# Reading an Interface Edit by Edit: A Helical Minibinder on a Methyltransferase

The target is a bacterial methylated-DNA--protein-cysteine methyltransferase.

Target sequence: MATIRHRRIDTPLGTYVLAAGDDALIGVWREAQKHFPVVARLGEEAPQEHSVLDAAASQLLAYLAGERTGFDLPLAPVGTPFQHRVWEQLQTIPYGATTTYGKIAEALDSPRAAQAVGAAVGANPLSIVVPCHRVLASSGDLTGYAGGTQTKEALLRLEGVLLS

Starting binder, the first reference: DDYERSLRAFREDIERLARRLRRLRRREGRPLRPGEAAALAFAAATPRNLERRLRELRERGRLSPDPSAIVERNREAALAILRAL

The predicted pose of the binder on its target:
Amino acid sequence: MATIRHRRIDTPLGTYVLAAGDDALIGVWREAQKHFPVVARLGEEAPQEHSVLDAAASQLLAYLAGERTGFDLPLAPVGTPFQHRVWEQLQTIPYGATTTYGKIAEALDSPRAAQAVGAAVGANPLSIVVPCHRVLASSGDLTGYAGGTQTKEALLRLEGVLLS
Amino acid sequence: DDYERSLRAFREDIERLARRLRRLRRREGRPLRPGEAAALAFAAATPRNLERRLRELRERGRLSPDPSAIVERNREAALAILRAL
Repeated sequence: MATIRHRRIDTPLGTYVLAAGDDALIGVWREAQKHFPVVARLGEEAPQEHSVLDAAASQLLAYLAGERTGFDLPLAPVGTPFQHRVWEQLQTIPYGATTTYGKIAEALDSPRAAQAVGAAVGANPLSIVVPCHRVLASSGDLTGYAGGTQTKEALLRLEGVLLS
Repeated sequence: DDYERSLRAFREDIERLARRLRRLRRREGRPLRPGEAAALAFAAATPRNLERRLRELRERGRLSPDPSAIVERNREAALAILRAL
């Protein structure tokens, strides 16, 4: 990553901060969420035109408008090998579907690792784009989402997931 | 169960609020801001996706016992987003 830039966008779910290097998106965070990055990870505010951030902002807003169900963006999240395996599993969860931490752990051939999976899901730096909101506790509990339970509920309702 | 009627009422409420907001902003001398337009689009998308999901479940014999209650909870959630405008 030569130069990291960020951009704020207003959305129906609050202000989101997008961060990218020259060629790939590295972060999507709801402002003031749990695990919001330190300032150094955001870099400077982006110029008026930035091809990756422009595409990410456009696609995120279209998704929130119900006009897209997925994203076509170059991604470069920073993390451990285990975190990357978990985040790859998240990307397989279809729009409008959910899974559980335990099922992800099983998919990774680590069935006792549900707590570690939960930590990696919570550390996802690409909120919404990597769909960590689609992972539930086996009880159906929404707690543990870094963006907050209200945001997770709103995203799931947008996608047509039925919530009790 | 009249959940389809409830879904139509939900869509109509969103549309009514959208028209009211646009009129208010015109009286203020400005169009909707992008964030306001985005919130209306977000709210309008939820009854569409909910209707598709409930229809799919009904066709498979998996519809929950009280689908109208589900519609009402989704309506309240969508309207809460619009009230913040």

Nothing here is measured in a lab: the structures are computed, and each effect is called from how a structure prediction model scores the interface.

## Trial 1: A45→V + N49→I

Problem: Both edits fall in the binder's helix 2, and both bring in a branched, greasy side chain. What happens to predicted binding?

Solution: The pair is a much poorer predicted binder, and the reference stays. In the reference, N49 hydrogen-bonds to target Y95 and to the backbone of target L158, while A45 makes only marginal contact with A65, G66 and L158. With the edits, the model no longer places the binder confidently. Isoleucine's side chain cannot hydrogen-bond, which probably matters, though V45 may contribute.

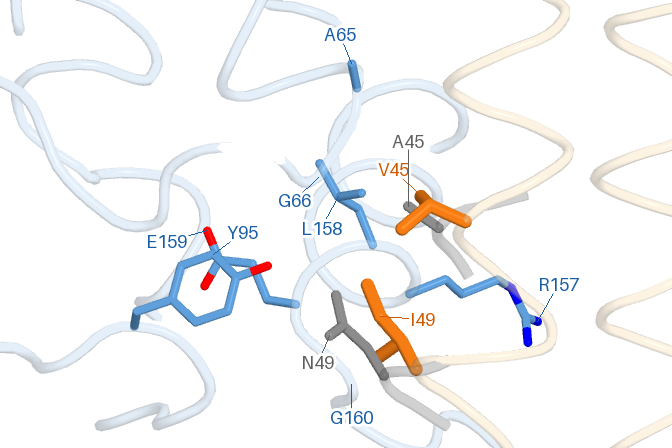
N49→I and A45→V near target residues Y95, L158, A65 and G66, with the old side chains gray, the new ones orange and the target blue. Throughout, dashed lines are the polar contacts of just the one model drawn; the text goes by what most predictions agree on, which may be fewer bonds.

## Trial 2: T46→Q + R53→S

Problem: Two more helix 2 positions change: T46 gets a longer polar side chain, R53 a much shorter one. Does the interface hold?

Solution: By the model, this variant is far less likely to bind, so the reference is unchanged. R53 hydrogen-bonds to the backbone of target G96 and G160 and lies against L162; T46 only grazes R157 and L158. No dependable placement survives. Serine is probably too short to do arginine's work, but Q46 is not cleared.

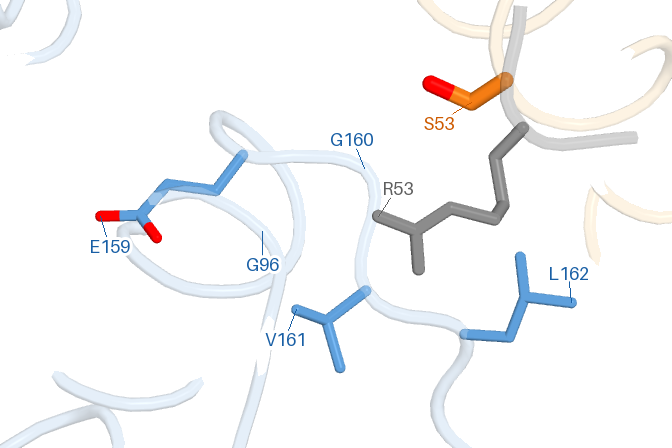
R53→S laid onto the reference pose, near target residues G96, G160 and L162.

## Trial 3: N49→Y + R73→E

Problem: N49 becomes a large aromatic residue, and R73, in helix 3, swaps positive charge for negative. How does the model respond?

Solution: The combination is predicted to be severely damaging, and the reference stands. N49's bonds to target Y95 and the L158 backbone are no longer modelled with confidence, nor is R73's contact with target S164. Tyrosine is polar but much bulkier than asparagine, so size is a likely problem at 49. The charge reversal at 73 cannot be judged separately.

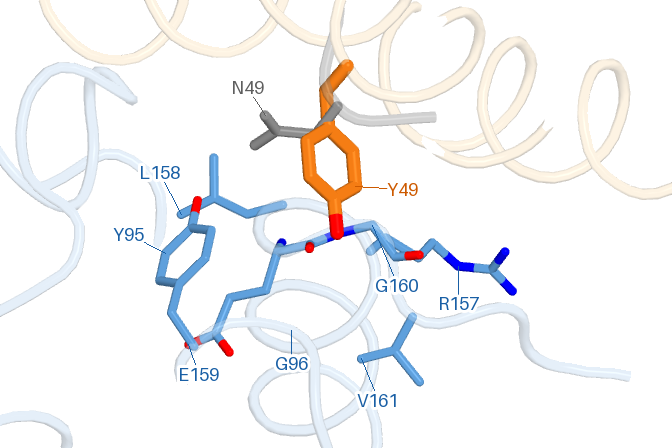
N49→Y laid onto the reference pose, near target residues Y95, L158 and G160.

## Trial 4: R48→M + L50→A + R73→K

Problem: Helix 2 loses a charge at 48 and bulk at 50, while helix 3 keeps its positive charge at 73. Is this trio tolerated?

Solution: It is not: the trio is a far poorer predicted binder, and none of it is carried forward. The original contacts are modest. R48 skims target A65 and G66, L50 skims G160 and L162, and R73 rests on S164. Contacts this light do not explain so large a loss of confidence, and the trial cannot say which edit drives it.

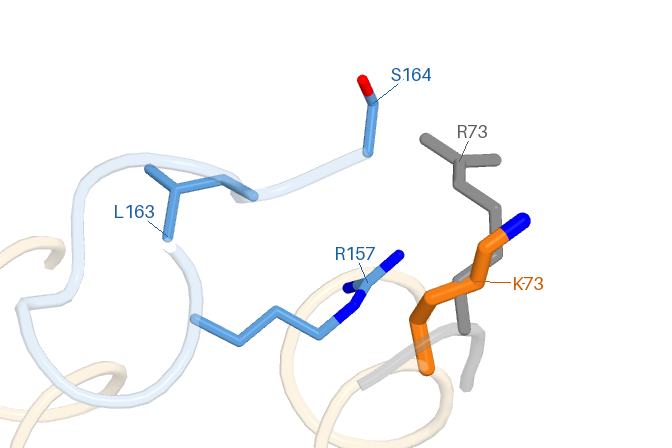
R73→K near target residues R157, L163 and S164.

## Trial 5: A45→L + N49→P

Problem: Position 45 grows, and position 49, well inside helix 2, becomes proline. What should a reader expect?

Solution: The model rates this variant much less likely to bind, and the reference remains. N49's hydrogen bonds to target Y95 and the L158 backbone have no confident replacement. Proline disfavors the middle of a helix and has no polar side chain, so it is a plausible culprit. L45, beside target A65, G66 and L158, could also add to the harm.

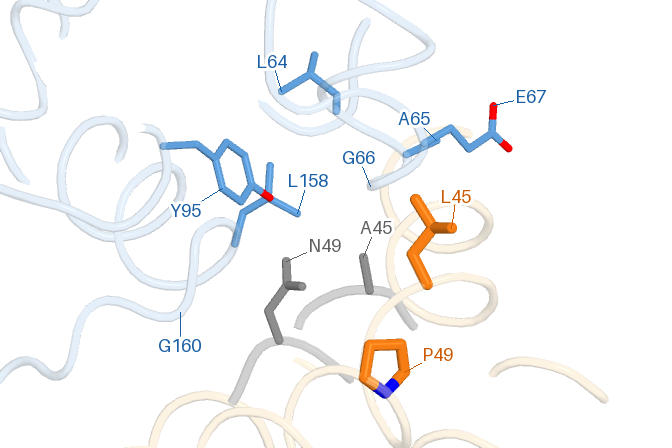
N49→P and A45→L laid onto the reference pose, near target residues Y95, L158, A65 and G66.

## Trial 6: A38→Q + F42→W + I81→M

Problem: F42 becomes a larger aromatic in helix 2, A38 becomes polar in the same helix, and I81 in helix 3 becomes methionine. Does the trio help or hurt?

Solution: It is predicted to hurt badly, and the reference is kept. F42 nestles among target P12, L13, L64, A154 and L158; A38 also touches P12, and I81 is at the fringe near P12 and L13. The confident arrangement disappears. Tryptophan keeps the aromatic character but may be too large here, an inference the other two edits leave open.

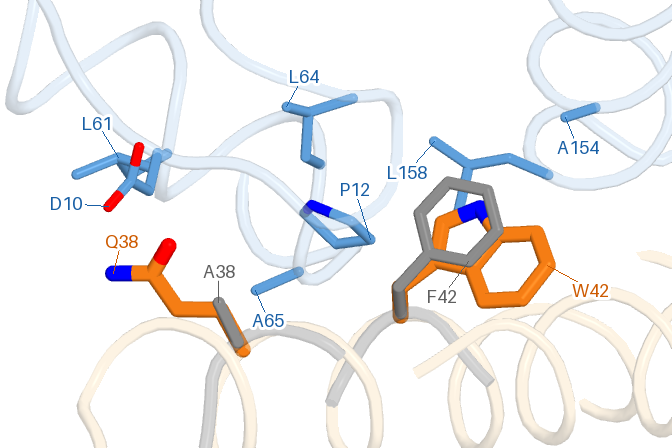
F42→W and A38→Q near target residues P12, L64, A154 and L158.

## Trial 7: F42→Y + R73→S + A77→M

Problem: Tyrosine at 42 is phenylalanine plus a hydroxyl. In helix 3, R73 shrinks and A77 grows. Is the set acceptable?

Solution: It is a much poorer predicted binder, so nothing changes in the reference. F42's greasy contacts with target P12, L13, L64, A154 and L158 are lost as a confident prediction, as are R73's with S164 and A77's with R157. A polar hydroxyl may fit poorly among those mostly nonpolar neighbors, but three edits share the blame.

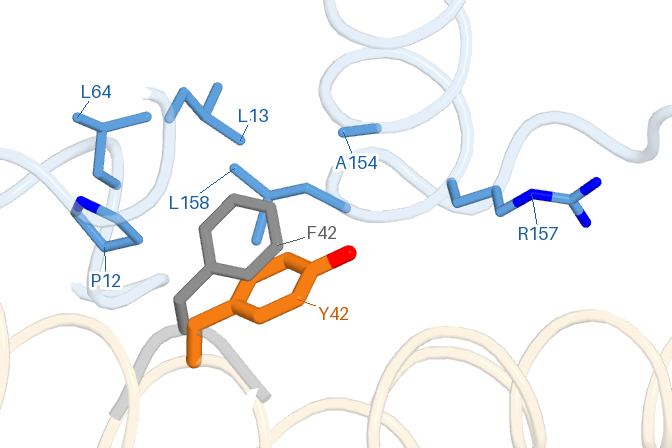
F42→Y laid onto the reference pose, near target residues P12, L13, L64, A154 and L158.

## Trial 8: F42→K + N74→Y

Problem: Position 42 now takes a flexible, positively charged side chain, and N74 in helix 3 becomes aromatic. What is the predicted effect?

Solution: A large loss: the model finds this pair far less likely to bind, and the reference holds. F42 sits against nonpolar target residues, including L13, L64 and L158, while N74 leans on R157. Burying lysine's charge in such surroundings is probably costly. Y74's share is unknown.

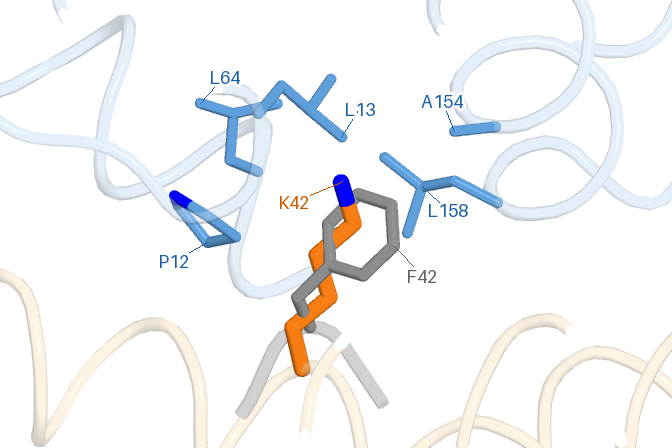
F42→K laid onto the reference pose, near target residues P12, L13, L64, A154 and L158.

## Trial 9: R48→H + L50→P

Problem: Both edits are in helix 2: a shorter ring at 48 and a proline at 50. Can the helix accommodate them?

Solution: The model says no, predicting a strongly damaging effect; the reference is retained. Neither original residue does much directly, with R48 just reaching target A65 and G66, and L50 just reaching G160 and L162. The likelier trouble is proline disturbing the helix that carries the stronger contacts, though H48 is not excluded.

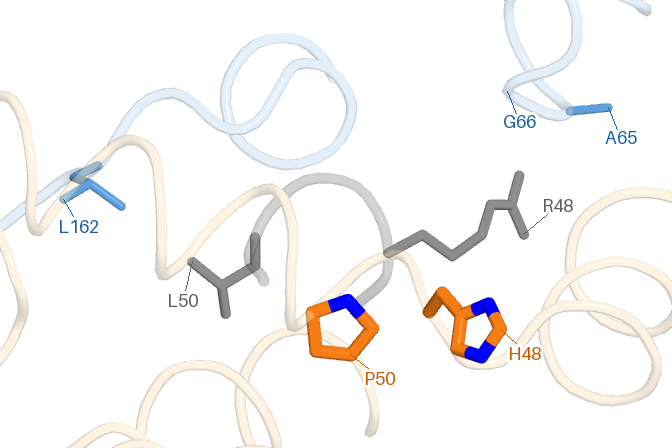
R48→H and L50→P laid onto the reference pose, near target residues A65, G66 and L162.

## Trial 10: F42→E + R73→Q

Problem: Position 42 receives a negative charge, and R73 loses its positive one. Does the sign of the charge at 42 make a difference?

Solution: Not visibly: this variant, like the one with K42, is a much poorer predicted binder, and the reference stays put. The contacts of F42 with target P12, L13, L64, A154 and L158 again have no confident successor. Glutamate is probably as unwelcome as lysine in a greasy setting, with Q73 a possible accomplice.

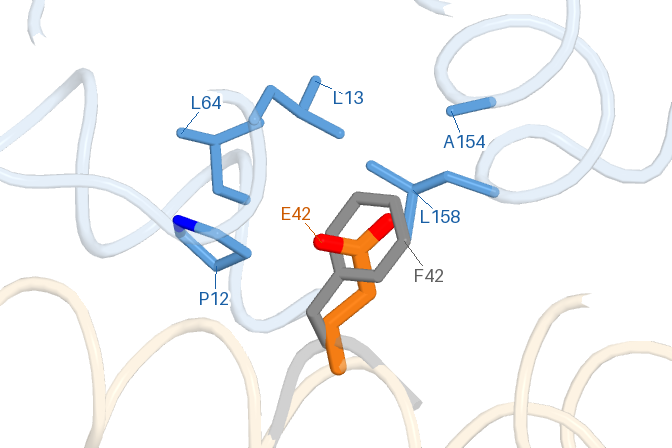
F42→E laid onto the reference pose, near target residues P12, L13, L64, A154 and L158.

## Trial 11: F42→N + A45→L

Problem: What if position 42 is polar but uncharged, while nearby A45 gains greasy bulk?

Solution: The pair is far less likely to bind, by the model, and is not kept. Asparagine is smaller than phenylalanine and polar, so it probably cannot fill the same place among target P12, L13, L64, A154 and L158. L45 does not make up for that, and may do harm of its own near A65 and G66.

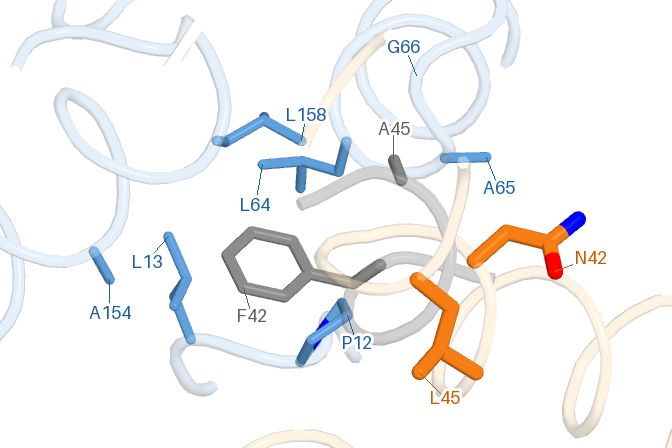
F42→N and A45→L laid onto the reference pose, near target residues P12, L64, A65 and L158.

## Trial 12: F42→I + I70→V

Problem: Both replacements are greasy. Position 42 loses its aromatic ring, and I70 in helix 3 becomes slightly smaller. Is greasiness enough?

Solution: Apparently not here: the pair is predicted to be highly damaging, and the reference persists. F42 touches five target residues, from P12 to L158, and I70 touches L162. Isoleucine is nonpolar but lacks the flat ring, which may be what the site favors. V70 clouds that reading.

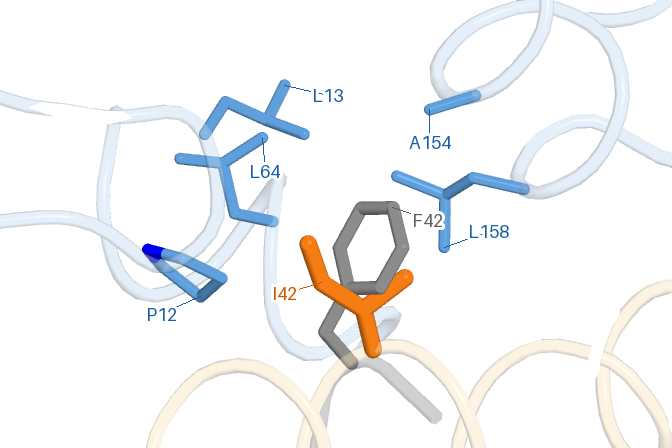
F42→I near target residues P12, L13, L64, A154 and L158.

## Trial 13: N49→D + R53→K + N74→S

Problem: These are close chemical relatives: asparagine to aspartate, arginine to lysine, asparagine to serine. Are they close enough?

Solution: By prediction, no: the trio is a much poorer binder, and the reference is untouched. N49 and R53 both hydrogen-bond to the target, at Y95 and the backbones of L158, G96 and G160, and N74 rests on R157. Aspartate adds a negative charge and lysine offers fewer hydrogen bonds than arginine; either could weaken the network.

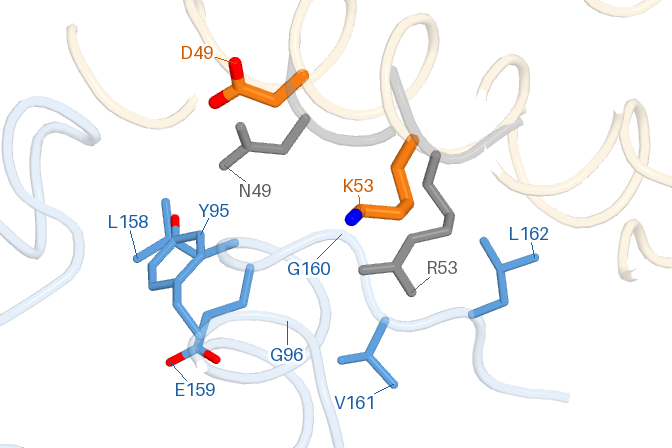
R53→K and N49→D laid onto the reference pose, near target residues Y95, G96, L158 and G160.

## Trial 14: F42→L + R48→M

Problem: Leucine is another greasy candidate for 42, here joined by an uncharged side chain at 48. How does the pair fare?

Solution: It is far less likely to bind, according to the model, so the reference survives. Leucine is smaller than phenylalanine and has no ring, so it may fill the space by target P12, L13, L64, A154 and L158 less well. M48, near A65 and G66, shares the uncertainty.

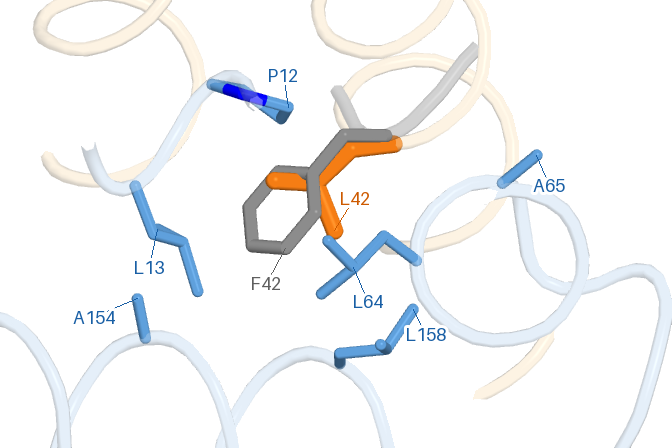
F42→L near target residues P12, L13, L64, A154 and L158.

## Trial 15: T46→V + R73→A

Problem: T46 trades its hydroxyl for a methyl group in helix 2, and R73 is cut back to a small, uncharged residue in helix 3. What now?

Solution: The pair is a better predicted binder, and both edits enter the reference. V46 keeps the same slight contact with target R157 and L158. A73 gives up R73's contact with S164 and just meets R157, while neighboring N74 gains a hydrogen bond to R157. Removing a positive charge near the positive R157 may help, but V46 could deserve some credit.

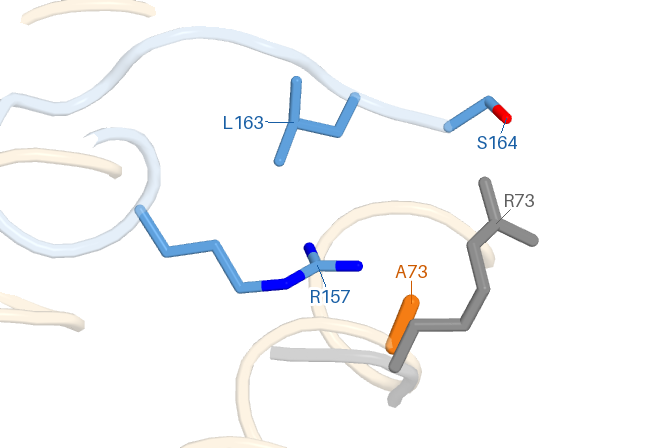
R73→A near target residues R157, L163 and S164.

## Trial 16: F42→W + A73→W + N74→Y

Problem: Starting from the reference with V46 and A73, three aromatic residues go in, one in helix 2 and two in helix 3. Does more aromatic surface pay?

Solution: It is predicted to be very damaging, and the reference keeps V46 and A73 without these three. F42's contacts and N74's hydrogen bond to target R157 are no longer confidently modelled. Excess bulk is a reasonable suspect, since all three side chains grow, but the trial cannot single one out.

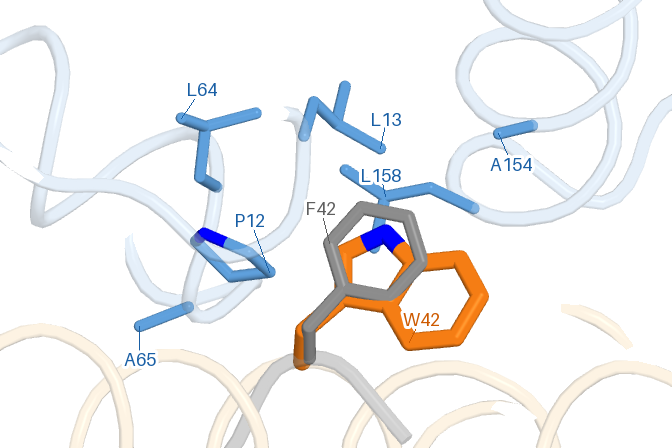
F42→W near target residues P12, L13, L64, A154 and L158.

## Trial 17: A41→Y + I70→V + A77→T

Problem: Helix 2 gains a large aromatic at 41. In helix 3, I70 shrinks slightly and A77 gains a hydroxyl. What does the model make of it?

Solution: The trio is predicted to be advantageous, and all three edits join the reference. Y41 still lies against target A65. T77 touches A154 and R157 and hydrogen-bonds to R157, replacing the bond N74 loses. V70 has weaker contact, now at the edge of L162 and L163, while I81 settles against P12. Threonine's polar group plausibly suits charged R157, but the gain belongs to the set.

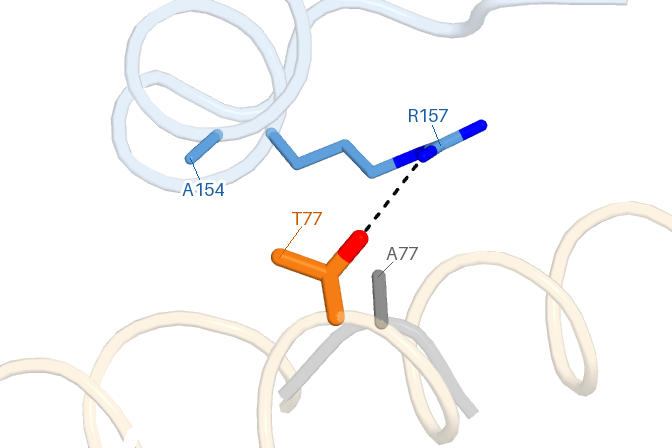
A77→T near target residues A154 and R157.

## The final design

The best design overall is the reference after Trial 17, carrying A41→Y, T46→V, I70→V, R73→A and A77→T. It is a far better predicted binder than the starting design, with a confidently modelled interface.

Final binder: DDYERSLRAFREDIERLARRLRRLRRREGRPLRPGEAAALYFAAAVPRNLERRLRELRERGRLSPDPSAVVEANRETALAILRAL

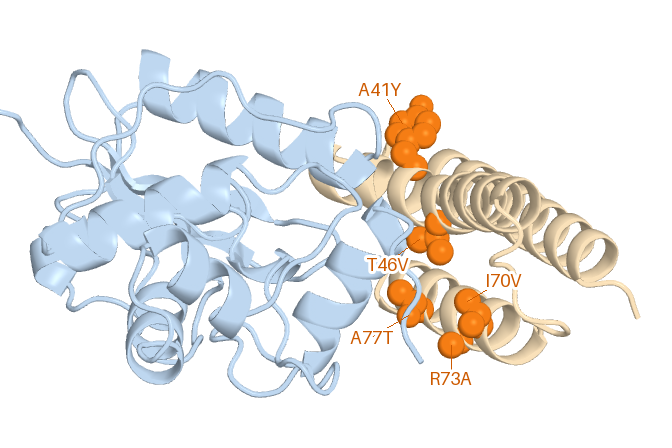
The whole final complex, with the target pale blue, the binder pale orange and the side chains that differ from the start as orange spheres.

## What this target wants from a binder

Every trial combines edits, so these lessons are what the predictions favor, not isolated effects.

Helix 2 carries most of the interface. At 42, the predictions favor phenylalanine, set among target P12, L13, L64, A154 and L158. Variants with tryptophan, tyrosine, leucine, isoleucine, asparagine, lysine or glutamate there all fare far worse, always with other edits alongside. A mid-sized, nonpolar aromatic is the safest reading.

At 49, keep asparagine for target Y95 and the L158 backbone; sets containing isoleucine, tyrosine, proline or aspartate all fail. At 53, keep arginine for the backbones of G96 and G160; sets with serine or lysine fail too. L54 and L57 rest on target L162 and are never edited, so retaining them is sensible but untested.

Helix 3 seems more adjustable. Around target R157, the favored sets have small alanine at 73 and small, polar threonine at 77, while N74 stays. Valine at 70 appears in one failing set and one favored set, so its effect depends on company or is minor.

Avoid charge or extra polarity at 42, proline within helix 2, and bulky additions made without checking the neighbors. Y41 shows that a large residue can still belong to a favored set.